Engineer: This site on a Xanthomonas HAD family hydrolase mixes exposed hydrophobic side chains with charges of both signs, across helices, a loop and a short strand. How does a nanobody cover the greasy parts without leaving the charges unpaired?

The target sequence is: MPDRVGIIGLMDYLAAQRMPRAVATSTQRPLALRKLEAADLLWRFDAVCTASDVVHPKPAPDIYLLAARTLAVDPAHCLVLEDSPTGVRAALAAGMTPIQIPDLLEPDATVRALGHRILPSLVDAQRLLEARLSG

The starting nanobody is: EVQLQASGGGLVQAGGSLRLSCAASRSGIRKGDLGWYRQAPGKQRELVASILGPDNPYYPDSVKGRFAISRDNAENTVYLQMNSLKPEDTAVYYCNTWSSVGRGFWGQGTQVTVSS

Backbone model:
Amino acid sequence: MPDRVGIIGLMDYLAAQRMPRAVATSTQRPLALRKLEAADLLWRFDAVCTASDVVHPKPAPDIYLLAARTLAVDPAHCLVLEDSPTGVRAALAAGMTPIQIPDLLEPDATVRALGHRILPSLVDAQRLLEARLSG
Amino acid sequence: EVQLQASGGGLVQAGGSLRLSCAASRSGIRKGDLGWYRQAPGKQRELVASILGPDNPYYPDSVKGRFAISRDNAENTVYLQMNSLKPEDTAVYYCNTWSSVGRGFWGQGTQVTVSS
Repeated sequence: MPDRVGIIGLMDYLAAQRMPRAVATSTQRPLALRKLEAADLLWRFDAVCTASDVVHPKPAPDIYLLAARTLAVDPAHCLVLEDSPTGVRAALAAGMTPIQIPDLLEPDATVRALGHRILPSLVDAQRLLEARLSG
Repeated sequence: EVQLQASGGGLVQAGGSLRLSCAASRSGIRKGDLGWYRQAPGKQRELVASILGPDNPYYPDSVKGRFAISRDNAENTVYLQMNSLKPEDTAVYYCNTWSSVGRGFWGQGTQVTVSS
């Protein structure tokens, strides 16, 4: 999700809400950190979990379960923002709530049957969170 | 648990130099992933130097050629040498590192004030 429109705004919002934030990426650790740094995102996360840190890649839940453990949070209370069906499946397998923000490929019927929320942008995801968390 | 202490800040005139240090209480500072950031009042935190994995140190253009990051594994300490300081460098400076499992740790900041 680096370099997606709305990511900085979303990260600033989540920081203001004191919500723990982690990256769970299929990229190997050295490259993952460099990409996050270049996008000015690295310092905004409490944890960075990479392909180097797990044995089984997405759609296995391993990387998301690692992220939850590292943040010391219950997977059932975690929201996952994903662009790919493979990542959505991993989040579901971890017992988390995925929101898909498609990038290059529109979800097909099989992916839509997974029953998760699909939003067109991170701006829309932020608006959803603001509505749910406003007091 | 990893404890980071940043020190070495202070008041210096423009054109001067300071060396910041960041010591870990445990083995939290390794040949892994290290960074120095700064935050001026009312501004976002910004990167000023990093060592990520096997790569050479990285510096943004605003400090390139003036700042140098280094580490002393024997003392478990990371340094930031700051030369040719400008009033725009005035900020609280923070160091950070990452654990082997990917958890980020931040040091307490140290104030650097550059007078013109």

Analyst: Every structure and outcome here comes from computation, with nothing measured. Numbering is sequential along each chain, with no antibody scheme. Initially, the binder's CDR2 faces the target's Leu33, Arg34 and Glu37, CDR3 follows target residues 46 to 48, and framework Tyr37, Arg45 and Trp106 pack against the target's Trp43.

Engineer: Does a variant with Asp33Tyr, Leu52Tyr, Tyr58His and Gly104Asn bind more tightly than the start?

Analyst: Yes, more tightly, by prediction, so it becomes the running best. In CDR1, Tyr33 gives up a salt bridge to the target's Arg29 but hydrogen-bonds to Glu37 and extends its packing to Leu42. In CDR2, Tyr52 shifts from the target's Arg34 and Glu37 toward Pro30, keeping Leu33, while His58 only grazes Glu37. In CDR3, Asn104 keeps the backbone bond to the target's Asp46 and adds a bond to the Phe45 backbone. Tyrosine plausibly suits this mixed surface by offering both a ring and a hydroxyl, but no change can be credited alone.

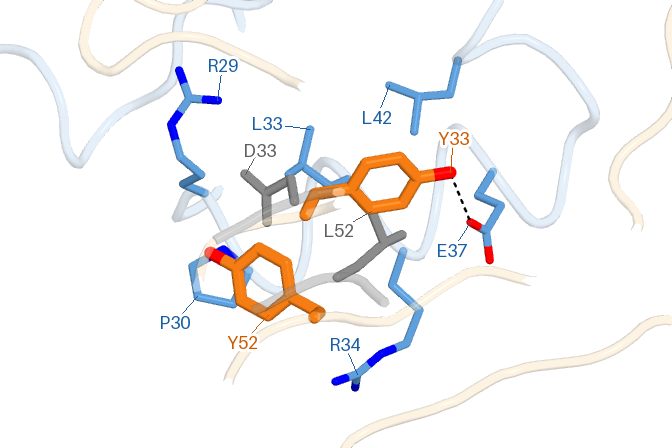
Leu52Tyr and Asp33Tyr near target Arg29, Leu33, Glu37 and Leu42, with old side chains gray, new ones orange and target residues blue. These views use one predicted model apiece and draw its polar contacts as dashes; a bond that most other predictions lack is treated as absent in the text.

Engineer: Are Gly32Val and Ser100Asp bad news for binding?

Analyst: No, the prediction is good news, and both are carried forward. Neither position, in CDR1 and CDR3 respectively, steadily touches the target before or after. The binder's Trp98 gains packing on the target's Asp46, but the contacts don't explain how.

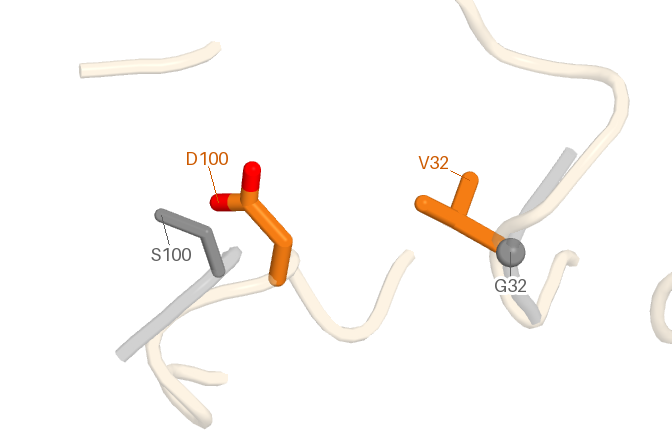
Ser100Asp and Gly32Val, with no target residue close enough to draw.

Engineer: Is Ile51Gly with Tyr52Arg, Val101Ile and Gly102Ser better, worse or the same as the running best?

Analyst: Far worse in the prediction, with no reliable binding arrangement. The binder's Ile51 and Val101 hardly touch the target, but Tyr52 covers Pro30 and Leu33, where a charge may fit poorly. Gly102 bonds backbone to backbone with the target's Val48, so even serine might crowd it.

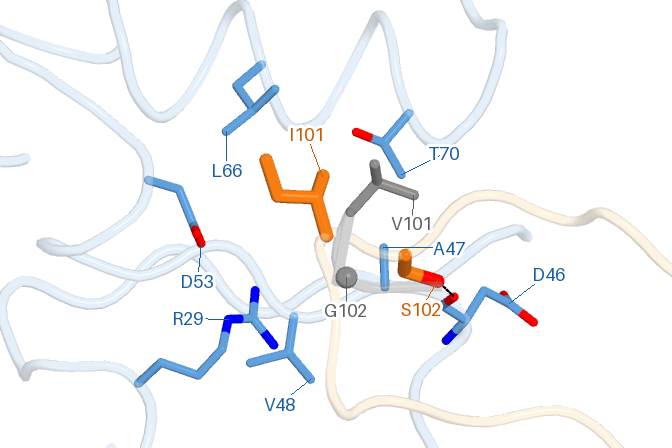
Val101Ile and Gly102Ser near target Asp46, Val48 and Thr70.

Engineer: Are Ser50Tyr, His58Leu, Trp98Met and Gly102Asp harmful or helpful?

Analyst: Very harmful, apparently, as the model cannot place this variant with confidence. In the running best, Ser50 hydrogen-bonds to the target's Arg34 and Glu37, His58 bonds to Glu37 and rests on Arg34, and Trp98 spans Leu42 and residues 45 to 48. Leucine cannot hydrogen-bond through its side chain and methionine lacks a broad ring, though the cause is not isolated.

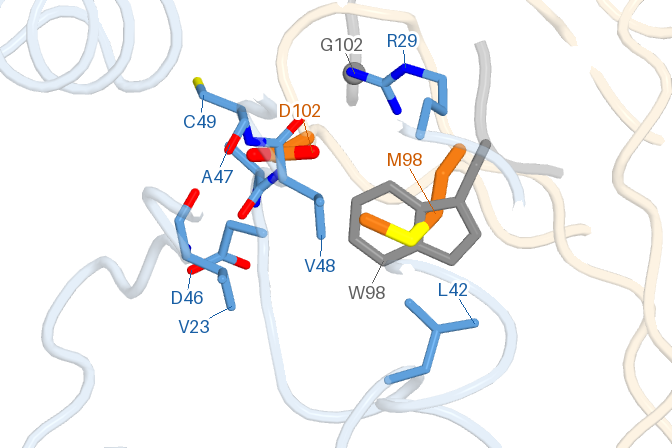
Trp98Met and Gly102Asp, laid onto the earlier design's pose, near target Leu42, Asp46 and Val48.

Engineer: Would Asn56Asp and Ser99Thr compromise the binder's hold?

Analyst: Unlikely; the predicted hold stays about the same, and neither is adopted. Asn56 in CDR2 only brushes the target's Arg34, whereas Asp56 forms a salt bridge and a backbone hydrogen bond with it. Position 99 still grazes the target's Arg29. Meanwhile the binder's His58 and Asn104 lose their hydrogen bonds, which may cancel the gain.

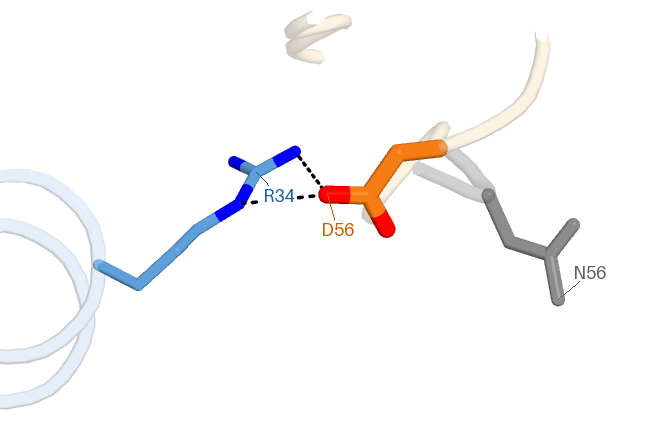
Asn56Asp beside target Arg34.

Engineer: Does the Tyr52Phe and Asn104Lys variant bind more tightly than the running best?

Analyst: No, it is predicted to bind far less tightly, with no dependable pose. Phenylalanine keeps the ring that covers the target's Pro30 and Leu33, dropping only the hydroxyl. Lysine replaces a short amide that bonds to the target's Phe45 backbone, which looks more disruptive, but either change could matter.

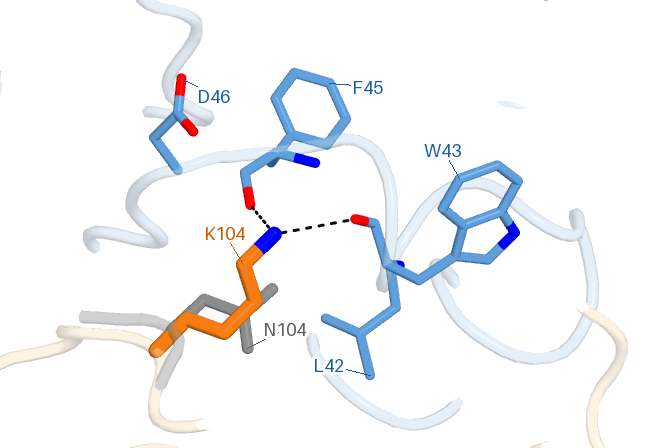
Asn104Lys near target Trp43, Phe45 and Asp46.

Engineer: Is Ser50Asp with Tyr52Asn bad news?

Analyst: Yes, very bad news computationally, and the docking becomes uncertain. Aspartate might attract the target's Arg34, but it would also face Glu37, and serine's neutral hydroxyl can serve both. Asn52 would offer much less surface to the target's Pro30 and Leu33.

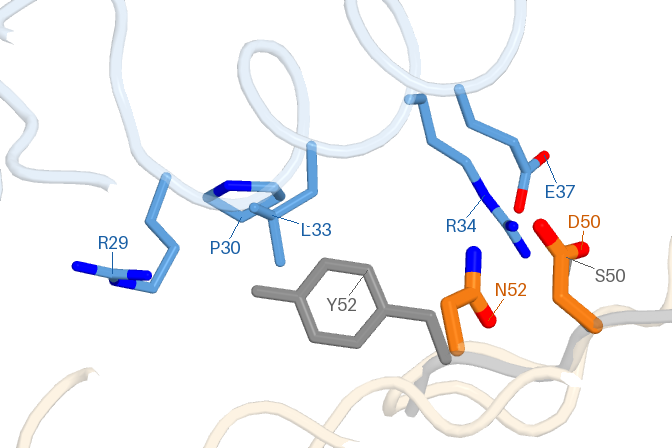
Tyr52Asn and Ser50Asp, laid onto the earlier design's pose, near target Pro30, Leu33, Arg34 and Glu37.

Engineer: How do Ser50Ile and Arg103Asp compare with the running best?

Analyst: They are predicted to be far worse, with no convincing complex. Isoleucine would put hydrocarbon beside the target's Arg34 and Glu37 in place of hydrogen bonds. In CDR3, aspartate reverses the charge and shortens the side chain that lies on the target's Thr70.

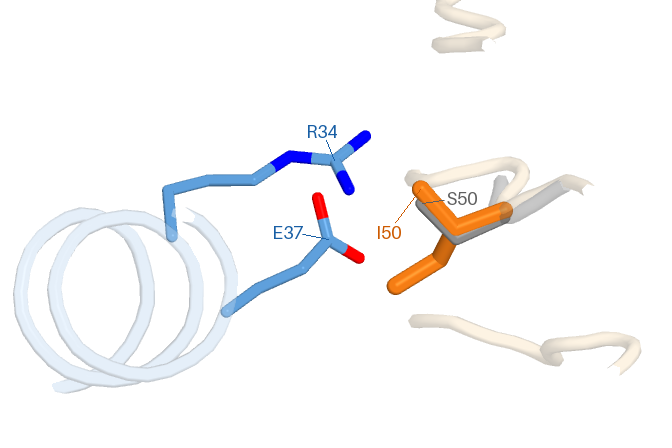
Ser50Ile, laid onto the earlier design's pose, beside target Arg34 and Glu37.

Engineer: Do Ser50Asn, Tyr52Phe, Asn56Thr and Trp98Tyr harm or help?

Analyst: They appear to harm predicted binding greatly, leaving the pose unresolved. Each looks mild, and Asn56 has little contact to lose. However, Asn50 is longer than the serine bridging the target's Arg34 and Glu37, Phe52 lacks a hydroxyl, and Tyr98 offers a smaller ring to Leu42 and Val48. Exact shape may matter as much as chemical class.

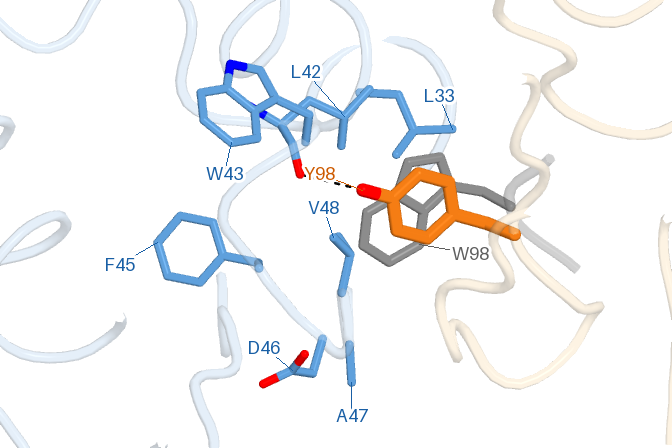
Trp98Tyr near target Leu42, Phe45, Ala47 and Val48.

Engineer: Would Ile29Val, Pro54Asp, Asp55Gly and His58Arg loosen the hold?

Analyst: Yes, the model expects a weaker hold, though it still finds a pose. Binder positions 29 and 54 have no steady target contact either way, and Gly55 loses a faint touch on the target's Arg34. Arg58 gives up histidine's bond to Glu37 and brings positive charge near Arg34, which also loses its bond to the binder's Ser50. Repulsion may contribute, as may a floppier CDR2.

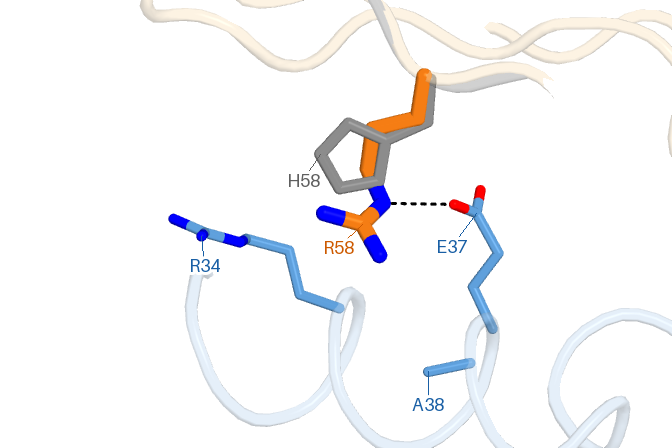
His58Arg near target Arg34, Glu37 and Ala38.

Engineer: Does a variant with Ser50Thr, Tyr52Trp, Trp98Arg and Asn104Tyr bind more tightly?

Analyst: No, far less tightly by prediction, and its placement is unreliable. Threonine keeps a hydroxyl for the target's Arg34 and Glu37 but adds a methyl, and positions 52 and 104 also grow. Arg98 would put charge against the target's Leu42, Ala47 and Val48, a plausible liability among several.

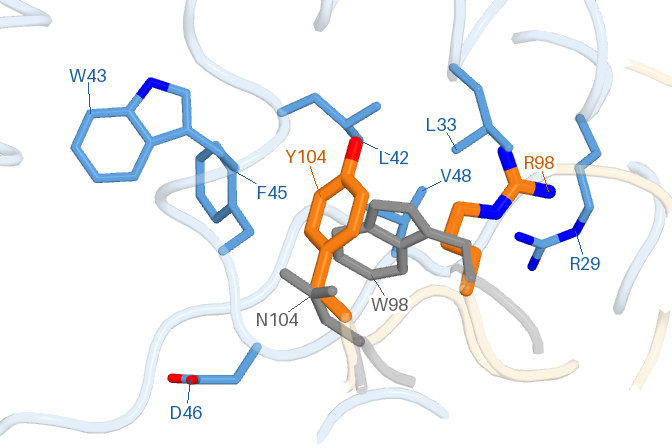
Trp98Arg and Asn104Tyr, laid onto the earlier design's pose, near target Leu42, Phe45, Asp46 and Val48.

Engineer: Are His58Arg and Asn104Trp bad news?

Analyst: Yes, the prediction is much worse, with no trustworthy pose. An earlier variant still docks with Arg58 beside the target's Arg34, so suspicion falls more on Trp104. Its bulk may prevent close backbone pairing with the target's Asp46.

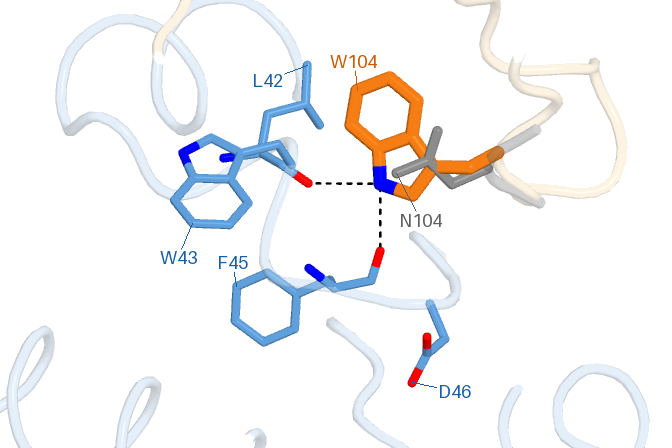
Asn104Trp near target Leu42, Trp43, Phe45 and Asp46.

Engineer: Is Val101Trp with Asn104Thr better, worse or the same?

Analyst: Far worse, as modelled, with no settled arrangement. Trp101 adds bulk where valine just reaches the target's Thr70. Threonine is small, so size alone would not explain trouble at 104; its branching or shorter reach toward the target's Phe45 backbone might.

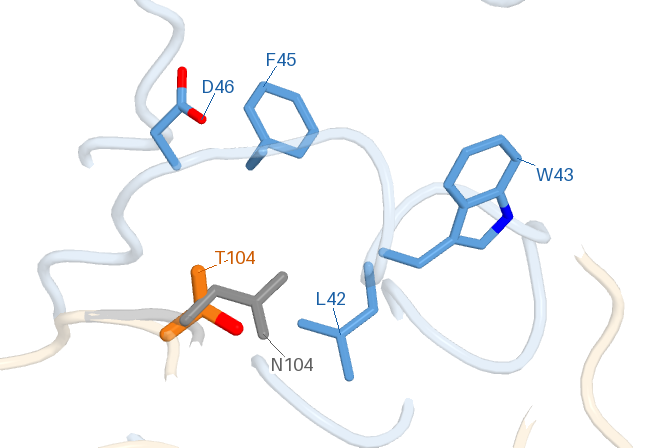
Asn104Thr near target Phe45 and Asp46.

Engineer: Are Asp55Gly, His58Arg, Ser99Thr and Val101Arg harmful or helpful?

Analyst: Neither, apparently; predicted binding is about level, and the running best stands. Gly55 again loses touch with the target. Arg58 packs on the target's Arg34 despite their like charges, as flat guanidinium groups sometimes do. Thr99 skims the target's Arg29 and Arg101 skims Arg29 and Thr70, suggesting that these positions are peripheral.

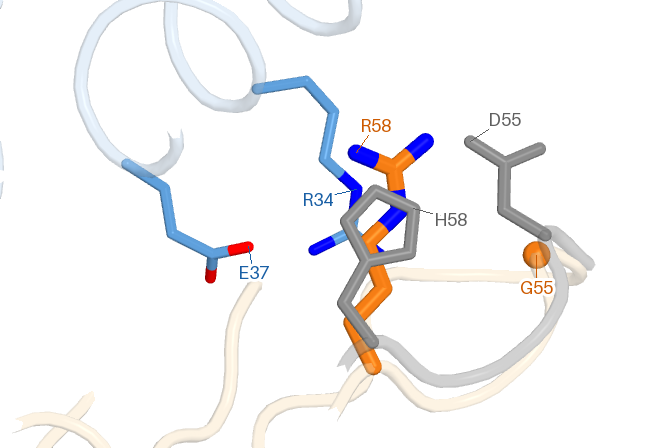
His58Arg and Asp55Gly with target Arg34 and Glu37.

Engineer: Would Tyr33Asn, Ser50Trp, Arg103Thr and Asn104Lys compromise the hold?

Analyst: Yes, the predicted hold suffers badly, and no clear pose emerges. Asn33 probably cannot reach both the target's Glu37 and Leu42, and Trp50 may crowd Arg34. Thr103 offers less to the target's Thr70, while Lys104 removes the amide that bonds to Phe45. Their separate costs are unknown.

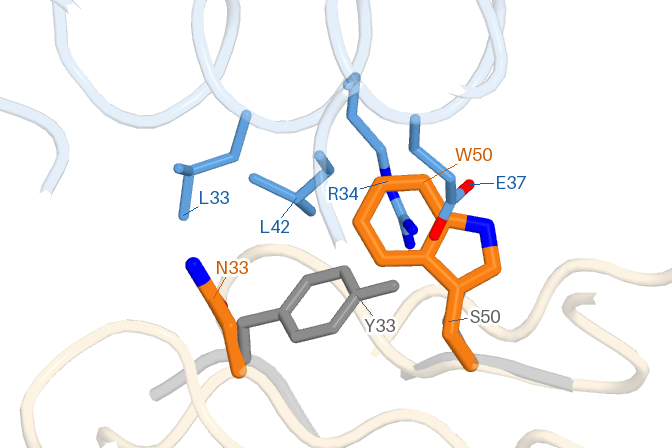
Tyr33Asn and Ser50Trp, laid onto the earlier design's pose, near target Leu33, Arg34, Glu37 and Leu42.

Engineer: Does the variant with Ile29Val, Asn56Asp, His58Arg and Ser99Thr bind more tightly than the running best?

Analyst: Yes, more tightly, according to the prediction, and all four are kept. Val29 stays off the target and Thr99 still grazes Arg29. Asp56 again makes its salt bridge and backbone bond to the target's Arg34, while Arg58 packs on that arginine, and this time the binder's Asn104 keeps its hydrogen bonds. Asn56Asp with Ser99Thr alone is neutral, so adding Ile29Val and His58Arg makes the difference. Perhaps Asp56 and the retained Asp55 offset the paired positive charges.

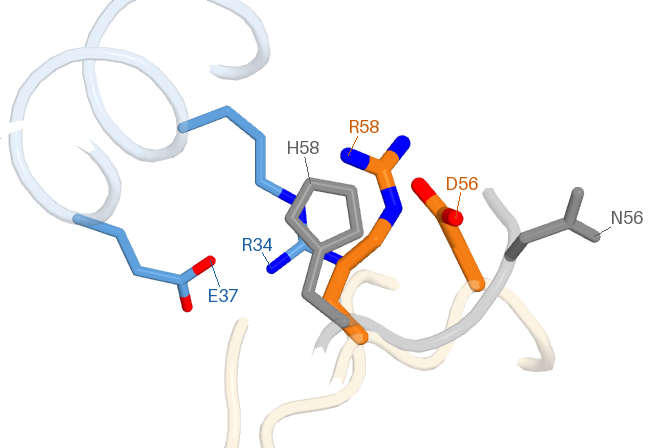
His58Arg and Asn56Asp with target Arg34 and Glu37.

Engineer: Which design is best overall?

Analyst: That last variant, predicted to bind far better than the start, with a confidently modelled interface.

Its sequence is: EVQLQASGGGLVQAGGSLRLSCAASRSGVRKVYLGWYRQAPGKQRELVASIYGPDDPRYPDSVKGRFAISRDNAENTVYLQMNSLKPEDTAVYYCNTWTDVGRNFWGQGTQVTVSS

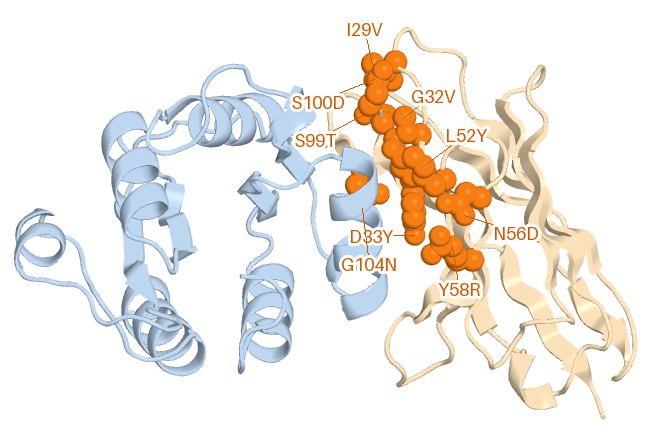
The final complex, with the target pale blue, the binder pale orange and side chains that differ from the start as orange spheres.

Engineer: What does this target want from a binder?

Analyst: The predictions favor aromatic cover with closely fitted polar partners. The binder's Trp98 lies across the target's Leu42 and residues 45 to 48, Tyr33 reaches Leu42 and Glu37, and Tyr52 covers Pro30 and Leu33. Framework Tyr37, Arg45 and Trp106 pack around the target's Trp43. The target's Arg34 and Glu37 suit a small hydroxyl at binder position 50, and Arg34 suits an acid at 56 with Arg58 alongside. In CDR3, Gly102 and Asn104 pair with the target's backbone, while Arg103 rests on Thr70.

The predictions argue against enlarging Ser50 or Gly102, replacing Tyr52 or Trp98, and putting long, bulky or branched side chains at 104. Those changes all come in combinations, so each warning is an inference.